Reading a binder's interface on an SH3 domain, one design at a time

How does a small helical protein hold a surface that is both greasy and charged? The target here is an SH3 domain-containing protein from Onchocercidae, a family of parasitic worms, and SH3 domains are best known for gripping proline-rich peptides in a shallow groove lined with aromatic side chains. This site offers tryptophans and a tyrosine to pack against, with acidic residues close by and exposed backbone between them. A binder must cover the greasy parts, answer the charges and satisfy the polar groups, all at once.

No laboratory binding measurements enter this text; the structures and the outcomes alike are computed predictions.

Target sequence: MVGVAQAIYDNQAEWPDELAFERGEILRVLNERPCTNSGLAINTGWWCCINKNGKRGIVPANRLRMLHRFDQNNLPQIRY
Starting binder: PSEAEQYTEKARALLEKLKAEGKSHLEIRIQVWDELLYELFPSDAPSYSDEERNEIHRQVMRSLRPELEEIKKAEQ

The starting design is a minibinder that places two helices on the site. In its helix 2, His25 and Arg29 pack on the target's Trp15, Arg29 also forms salt bridges with target Asp17 and Glu18, and Trp33 packs on target Trp46 and Pro60. In its helix 3, Arg62 pairs with target Glu14, while Arg65 and Leu68 lean on Trp15. Each design below alters the working design, meaning the best one so far.

Q: Would L37R + F41M + D50G + R65P disrupt binding to the target? In the binder, Leu37 (helix 2) and Phe41 (loop) only graze target Asn62, with Leu37 also near Gly45. Asp50, in helix 3, packs on target Tyr9. Arg65, further along helix 3, packs on Trp15 and its side chain hydrogen-bonds to the backbone of Glu14.

A: Yes, binding is predicted to be badly disrupted, and the starting design remains the working design. The model finds no dependable placement, so there are no new contacts to read. Proline tends to break helices, which may make R65P costly, but four changes arrive together and none can be singled out.

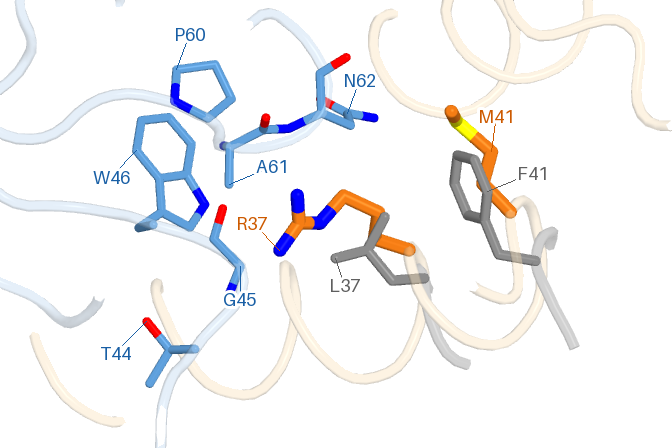
L37R and F41M near target Thr44, Gly45, Trp46, Pro60, Ala61 and Asn62, with the variant laid onto the earlier pose; old side chains are gray, new ones orange and target residues blue. Only one of the repeated predictions is pictured each time, with dashes for its possible hydrogen bonds; the text counts only contacts that most of the models share.

Q: Would K23Y + I30L + W33H be a step backward for this binder? Lys23, in the loop before helix 2, has no lasting contact. Ile30 packs on target Pro34, Thr44 and Trp46, and Trp33 on Trp46 and Pro60.

A: No, the prediction is a step forward, and this becomes the working design. Tyr23 now packs on target Ala41 and Ile42. Leu30 keeps its neighbours, adds Ile58 and gains a hydrogen bond from its own backbone to Trp46. His33 still covers Trp46 and Pro60. The pose shifts, bringing binder Glu27 onto Leu40 and Ala41, while Asn54 lets go of Asn62 and Arg63. Extra greasy contact probably helps, though the three changes are not separated.

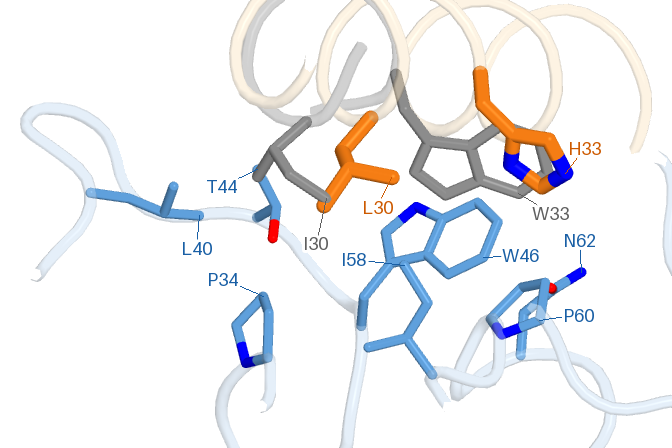
I30L and W33H beside target Pro34, Leu40, Thr44, Trp46, Ile58, Pro60 and Asn62.

Q: Is binding lost with L26Q + E27L + L30F + D50E? In helix 2, Leu26 packs on target Leu40, and Glu27 packs on Leu40, Ala41 and Ile42 while its side chain hydrogen-bonds to the backbone of Ala41. Leu30 sits on Pro34, Thr44, Trp46 and Ile58. Asp50 packs on and hydrogen-bonds to Tyr9.

A: Yes, binding is predicted to decline sharply, and the working design stands. No trustworthy pose emerges. Leucine cannot replace the hydrogen bond made by Glu27, which is one plausible cause among four changes.

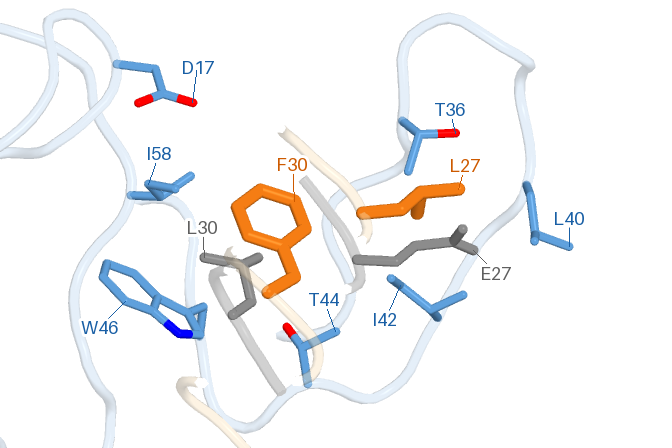
L30F and E27L with target Asp17, Thr36, Leu40, Ile42, Thr44, Trp46 and Ile58.

Q: Characterise the predicted binding outcome of L26I + R29W + L30F + L37S. Leu26 packs on target Leu40, Arg29 packs on Trp15 and pairs with Asp17 and Glu18, Leu30 covers Pro34, Thr44, Trp46 and Ile58, and Leu37 rests on Asn62.

A: Severely impaired binding, by prediction; the working design is kept. Again the model cannot place the binder with confidence. Tryptophan carries no positive charge to answer Asp17 and Glu18, so R29W is a likely contributor, not a proven one.

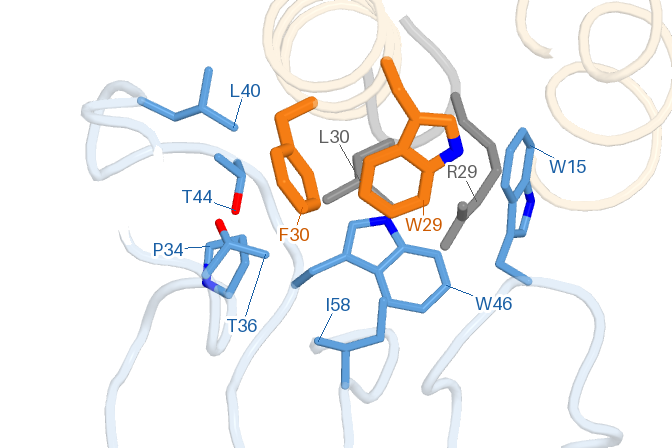
L30F and R29W near target Trp15, Pro34, Thr36, Leu40, Thr44, Trp46 and Ile58.

Q: Would L30I + H33R + L37F + R65S disrupt binding to the target? Leu30 covers Pro34, Thr44, Trp46 and Ile58, His33 packs on Trp46 and Pro60, and Leu37 on Asn62. Arg65 packs on Trp15 and hydrogen-bonds to the backbone of Glu14.

A: Yes, binding is predicted to be weaker, and the design is set aside. Arg33 gains a salt bridge with target Glu18 and hydrogen bonds to Asn11 and the backbone of Gln12, but loses Pro60 and sits near the like charge of Arg63. Phe37 reaches Tyr9, Asn62 and Arg63. Ile30 keeps only Thr44 and Trp46, and Ser65 scarcely meets Trp15. Serine is probably too short to do arginine's work, though the losses are shared.

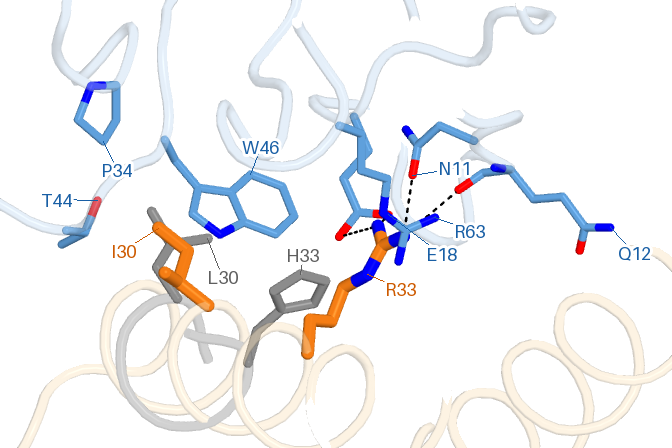
L30I and H33R with target Asn11, Gln12, Glu18, Pro34, Thr44, Trp46 and Arg63.

Q: Would L26I + E27I + R65H be a step backward for this binder? Leu26 packs on target Leu40. Glu27 packs on Leu40, Ala41 and Ile42 and hydrogen-bonds to the backbone of Ala41; Arg65 does the same to the backbone of Glu14 and packs on Trp15.

A: Yes, binding is predicted to worsen greatly, so the working design holds. No reliable pose appears. Isoleucine cannot make the hydrogen bond that Glu27 makes, a likely part of the loss.

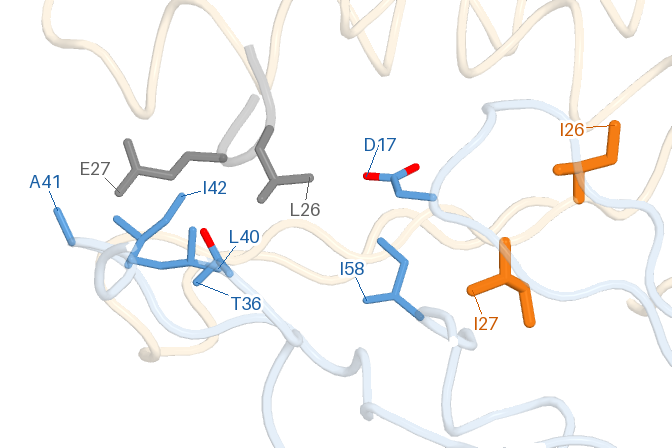
E27I and L26I, with the variant laid onto the earlier pose, near target Asp17, Thr36, Leu40, Ala41, Ile42 and Ile58.

Q: Is binding lost with D34I + N54I + E69Y? In helix 2, Asp34 only brushes target Thr44, Gly45 and Trp46. In helix 3, Asn54 hydrogen-bonds to Arg63, and Glu69 packs on Trp15.

A: Yes, a plain decline is predicted, and the working design stays. Ile34 packs on Gly45, Ile54 moves to Tyr9, and Tyr69 hardly meets Trp15. Isoleucine at 34 removes a polar, charged group beside exposed backbone, which may matter, but the contacts do not settle which change hurts.

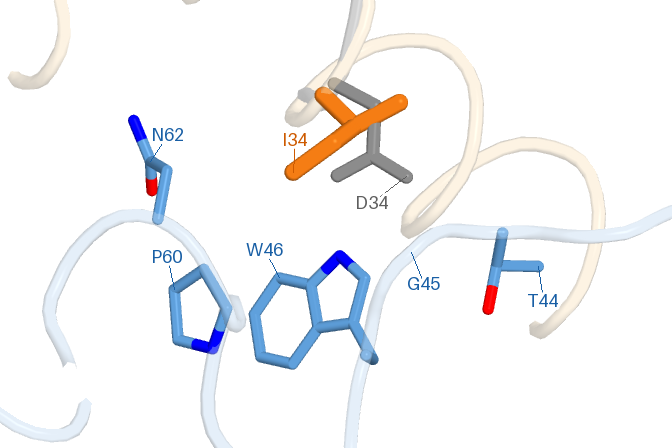
D34I near target Thr44, Gly45, Trp46, Pro60 and Asn62.

Q: Characterise the predicted binding outcome of E39L + D44G + N54L + K72Q. Glu39, late in helix 2, and Asp44, in the following loop, have no lasting contact. Asn54 hydrogen-bonds to target Arg63, and Lys72, near the end of helix 3, just grazes Trp15.

A: Improved binding, by prediction, and this is the new working design. Yet none of the four new side chains gains a firm contact. Instead, the binder's Tyr48 now packs on Tyr9, Asn62 and Arg63, while Leu30 loses its backbone hydrogen bond to Trp46, Leu37 loses Asn62 and Asp50 loses Tyr9. The contacts do not explain the gain.

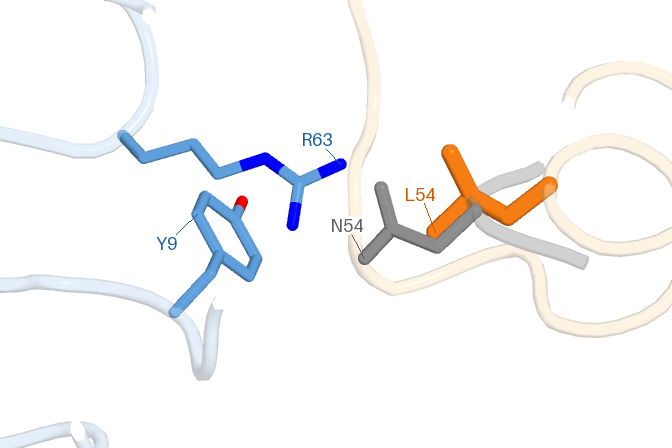
N54L near target Tyr9 and Arg63.

Q: Would Y23W + R29Q + D34E + S49K disrupt binding to the target? Tyr23 packs on Ala41 and Ile42. Arg29 packs on Trp15 and pairs with Asp17 and Glu18. Asp34 now hydrogen-bonds to Trp46 and to the backbone of Gly45, and Ser49, in the loop before helix 3, skims Tyr9.

A: Yes, severe disruption is predicted, and the working design is unchanged. The binder has no confident position. Glutamine is neutral and cannot form Arg29's salt bridges, a reasonable suspect among the four.

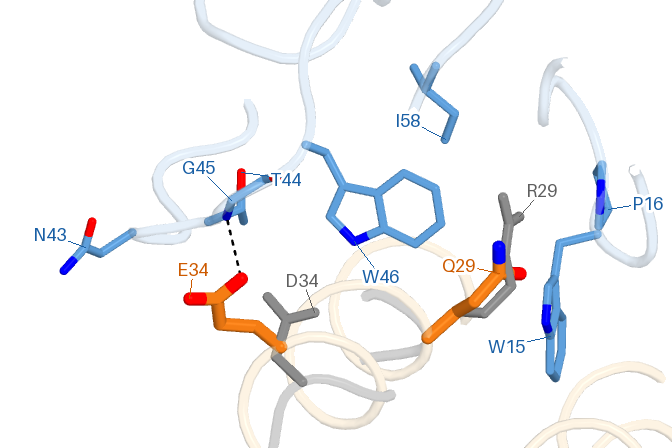
D34E and R29Q with target Trp15, Pro16, Asn43, Thr44, Gly45, Trp46 and Ile58.

Q: Would L37N + A45T + K73R be a step backward for this binder? At this stage none of Leu37 (helix 2), Ala45 (loop) and Lys73 (the far end of the binder) holds a lasting contact.

A: No, a step forward is predicted, and the design is carried forward as the working one. Asn37 packs on target Asn62 and hydrogen-bonds to Asn62 and Arg63, while Thr45 and Arg73 still touch nothing steadily. Asp50 regains Tyr9, Leu54 joins it there, and Tyr48 lets go. A polar amide plausibly suits this polar corner better than leucine, though the other two changes came along.

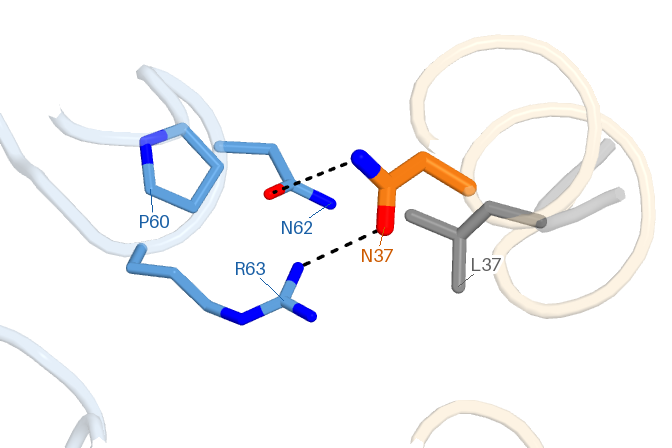
L37N near target Pro60, Asn62 and Arg63.

Q: Is binding lost with L30I + Q31L + T45A? Leu30 packs on target Thr44, Trp46 and Ile58. Gln31, beside it in helix 2, packs on Ile42 and hydrogen-bonds to the backbone of Asn43. Thr45 has no steady contact.

A: Yes, a large decline is predicted, and the working design remains. Ile30 gains Pro34 but loses Ile58, Leu31 holds nothing, and Ala45 only grazes Asn62. Tyr23 and Glu27 also lose Ile42. Leucine cannot form Gln31's hydrogen bond, which may start the loosening.

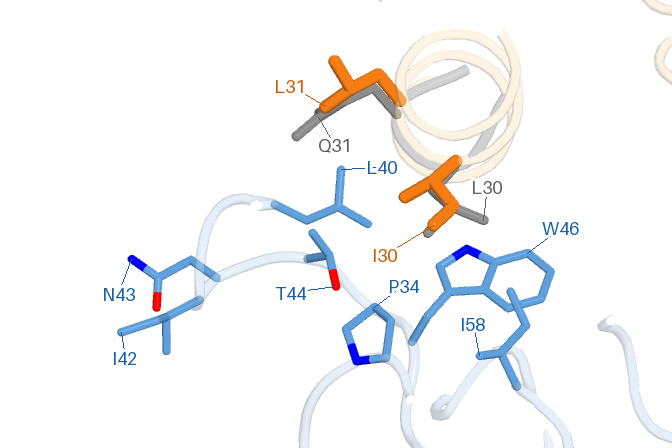
L30I and Q31L with target Pro34, Leu40, Ile42, Asn43, Thr44, Trp46 and Ile58.

Q: Characterise the predicted binding outcome of A4V + H25F + E52Q. Ala4, in helix 1, and Glu52, in helix 3, touch nothing steadily. His25, at the start of helix 2, packs on Trp15.

A: Essentially unchanged binding, by prediction, so the working design is retained. Phe25 still packs on Trp15, and the other two remain without contacts. One flat aromatic ring probably stands in for another.

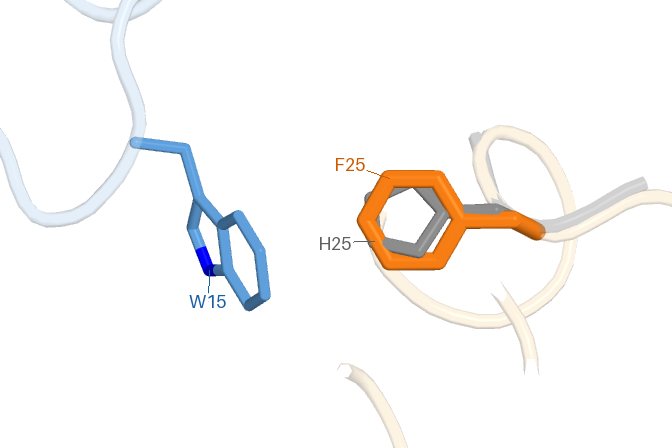
H25F beside target Trp15.

Q: Would Q6K + H25F + D50E disrupt binding to the target? Gln6, in helix 1, has no steady contact, His25 packs on Trp15, and Asp50 packs on and hydrogen-bonds to Tyr9.

A: Yes, binding is predicted to be weaker, and the design is not adopted. Phe25 keeps Trp15. Glu50 still packs on Tyr9 but trades the hydrogen bond for a salt bridge with the target's Arg23. The longer acid may simply overreach Tyr9, though Q6K is not excluded as a cause.

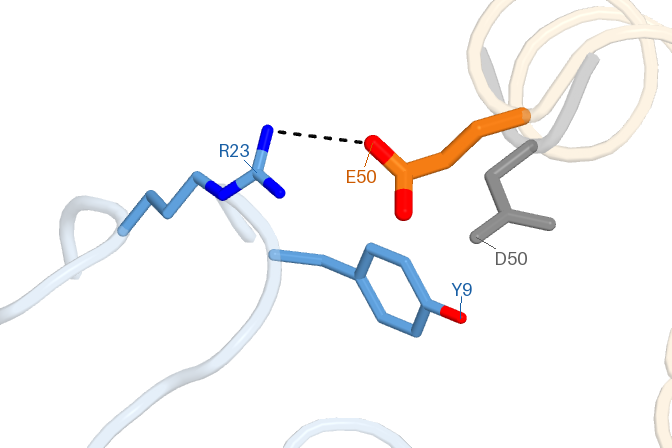
D50E near target Tyr9 and Arg23.

Q: Would H33S + D34Q + L54I be a step backward for this binder? His33 packs on target Trp46 and Pro60, Asp34 hydrogen-bonds to Trp46 and the backbone of Gly45, and Leu54 packs on Tyr9 and Arg63.

A: Yes, binding is predicted to worsen, and the working design stays. Ser33 packs on and hydrogen-bonds to Trp46 but loses Pro60. Gln34 packs on Thr44 without either of Asp34's hydrogen bonds, while Ile54 keeps both neighbours. Serine's small size probably leaves the Trp46 and Pro60 surface less covered.

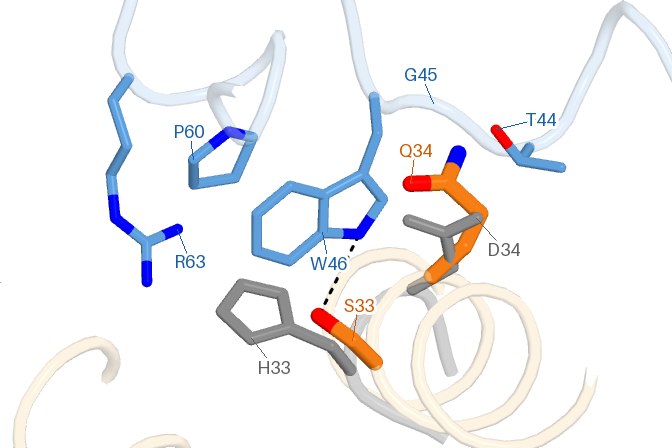
D34Q and H33S with target Thr44, Gly45, Trp46, Pro60 and Arg63.

Q: Is binding lost with Y23Q + H33Y + E69G? Tyr23 packs on target Ile42, His33 on Trp46 and Pro60, and Glu69 on Trp15.

A: No, it is predicted to be preserved, with no gain to carry forward. Tyr33 keeps Trp46 and Pro60 and adds packing and a hydrogen bond to Arg63. Gln23 and Gly69 barely meet their old partners, and Glu27 loses its hydrogen bond to the backbone of Ala41. The gains at 33 may offset these losses.

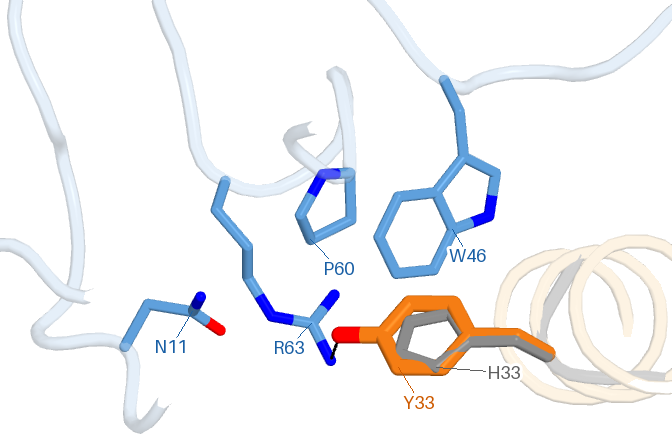
H33Y near target Asn11, Trp46, Pro60 and Arg63.

Q: Characterise the predicted binding outcome of H25A + L54M + R65K. His25 packs on Trp15, Leu54 on Tyr9 and Arg63, and Arg65 on Trp15, with its hydrogen bond to the backbone of Glu14.

A: Roughly unchanged binding, by prediction, and the working design is kept. Ala25 loses Trp15, but Met54 and Lys65 keep all the contacts of the residues they replace. Lysine is also long and positively charged, which likely explains why it can serve at 65.

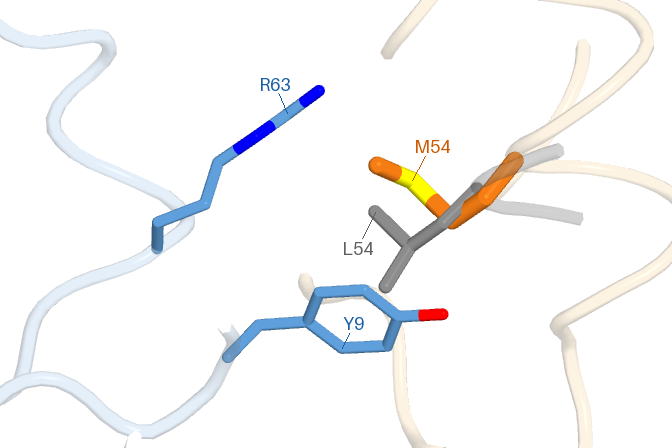
L54M near target Tyr9 and Arg63.

Q: Would Q31F + N37V + R58K disrupt binding to the target? Gln31 packs on Ile42 and hydrogen-bonds to the backbone of Asn43, Asn37 packs on Asn62 and hydrogen-bonds to it and Arg63, and Arg58, in helix 3, grazes Gln12 and Glu14.

A: Yes, strong disruption is predicted, and the working design holds. Phe31 keeps Ile42 only, Val37 just brushes Asn62, and Lys58 just brushes Gln12. Asp50 also loses Tyr9. Neither phenylalanine nor valine has a side chain able to hydrogen-bond, so the polar links at 31 and 37 disappear together.

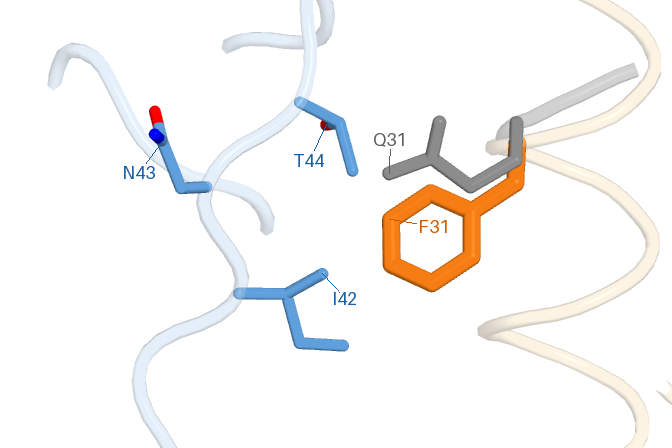
Q31F with target Ile42, Asn43 and Thr44.

Q: Would E27I + F41V + R65I be a step backward for this binder? Glu27 packs on Leu40 and Ile42 and hydrogen-bonds to the backbone of Ala41, Phe41 skims Tyr9 and Asn62, and Arg65 packs on Trp15 and hydrogen-bonds to the backbone of Glu14.

A: Yes, binding is predicted to be far worse, and the working design is untouched. The model offers no dependable pose. Isoleucine can supply neither lost hydrogen bond, a likely reason, although the changes are not isolated.

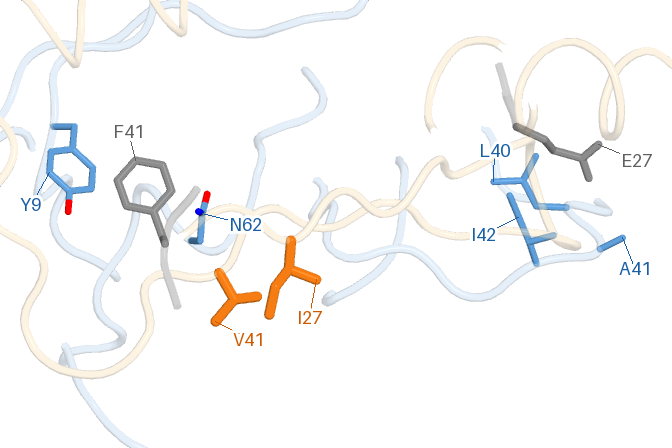
E27I and F41V, with the variant laid onto the earlier pose, near target Tyr9, Leu40, Ala41, Ile42 and Asn62.

Q: Is binding lost with R29G + L30W + F41H + L54F? Arg29 packs on Trp15 and pairs with Asp17 and Glu18, Leu30 packs on Thr44, Trp46 and Ile58, Phe41 skims Tyr9 and Asn62, and Leu54 packs on Tyr9 and Arg63.

A: Yes, a steep decline is predicted, and the working design is kept. The binder adopts a different pose. Gly29 merely brushes Trp15 and Pro16, Trp30 packs on Asp17 and Thr36 and hydrogen-bonds to Asp17, His41 packs on Ile42 and Asn43, and Phe54 covers Trp46, Pro60, Asn62 and Arg63. Glycine leaves Asp17 and Glu18 without their charge partner, probably part of the cost.

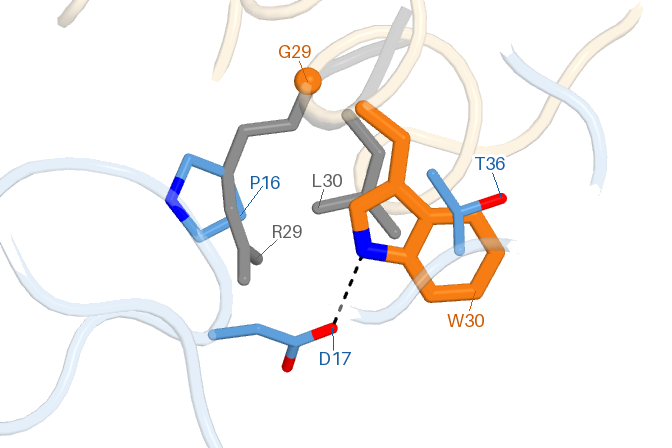
L30W and R29G near target Pro16, Asp17 and Thr36, with the old binder laid onto the new pose.

The best design overall is the one that took up L37N + A45T + K73R, on top of the two earlier sets of accepted changes. It is predicted to be far better than the starting design.

Final binder: PSEAEQYTEKARALLEKLKAEGYSHLEIRLQVHDELNYLLFPSGTPSYSDEERLEIHRQVMRSLRPELEEIQRAEQ

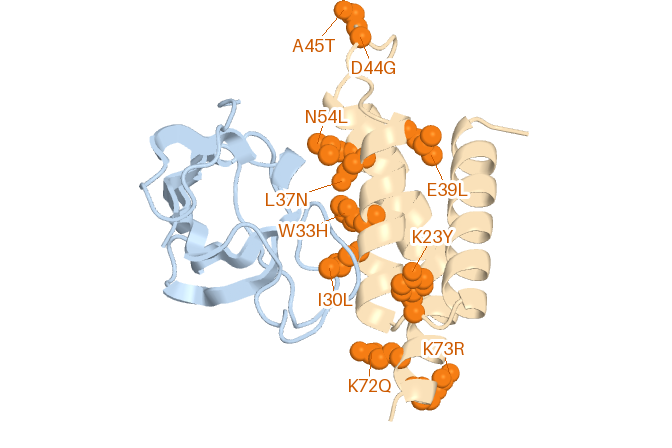
The whole final complex, with the target pale blue, the binder pale orange and the side chains that differ from the start shown as orange spheres.

What does this target want from a binder? The predictions favor a positive charge at 29, facing Asp17 and Glu18, and a long, positively charged side chain at 65, where lysine serves about as well as arginine. They favor glutamate at 27, glutamine at 31 and aspartate at 34, whose side chains reach exposed backbone; every replacement tried there sits in a weakened design. Asparagine at 37 and aspartate at 50 fit the polar groups near Asn62, Arg63 and Tyr9.

For the greasy surface, the predictions favor leucine at 26 and 30, histidine or tyrosine at 33 over Trp46 and Pro60, and leucine or methionine at 54. Position 25 is forgiving: phenylalanine and even alanine appear in designs that hold steady.

What is best avoided is greasy side chains at 27, 31 and 34, loss of charge at 29, and bulky aromatics at 30. Because changes always came in groups, these are leanings drawn from predictions, not separate proofs.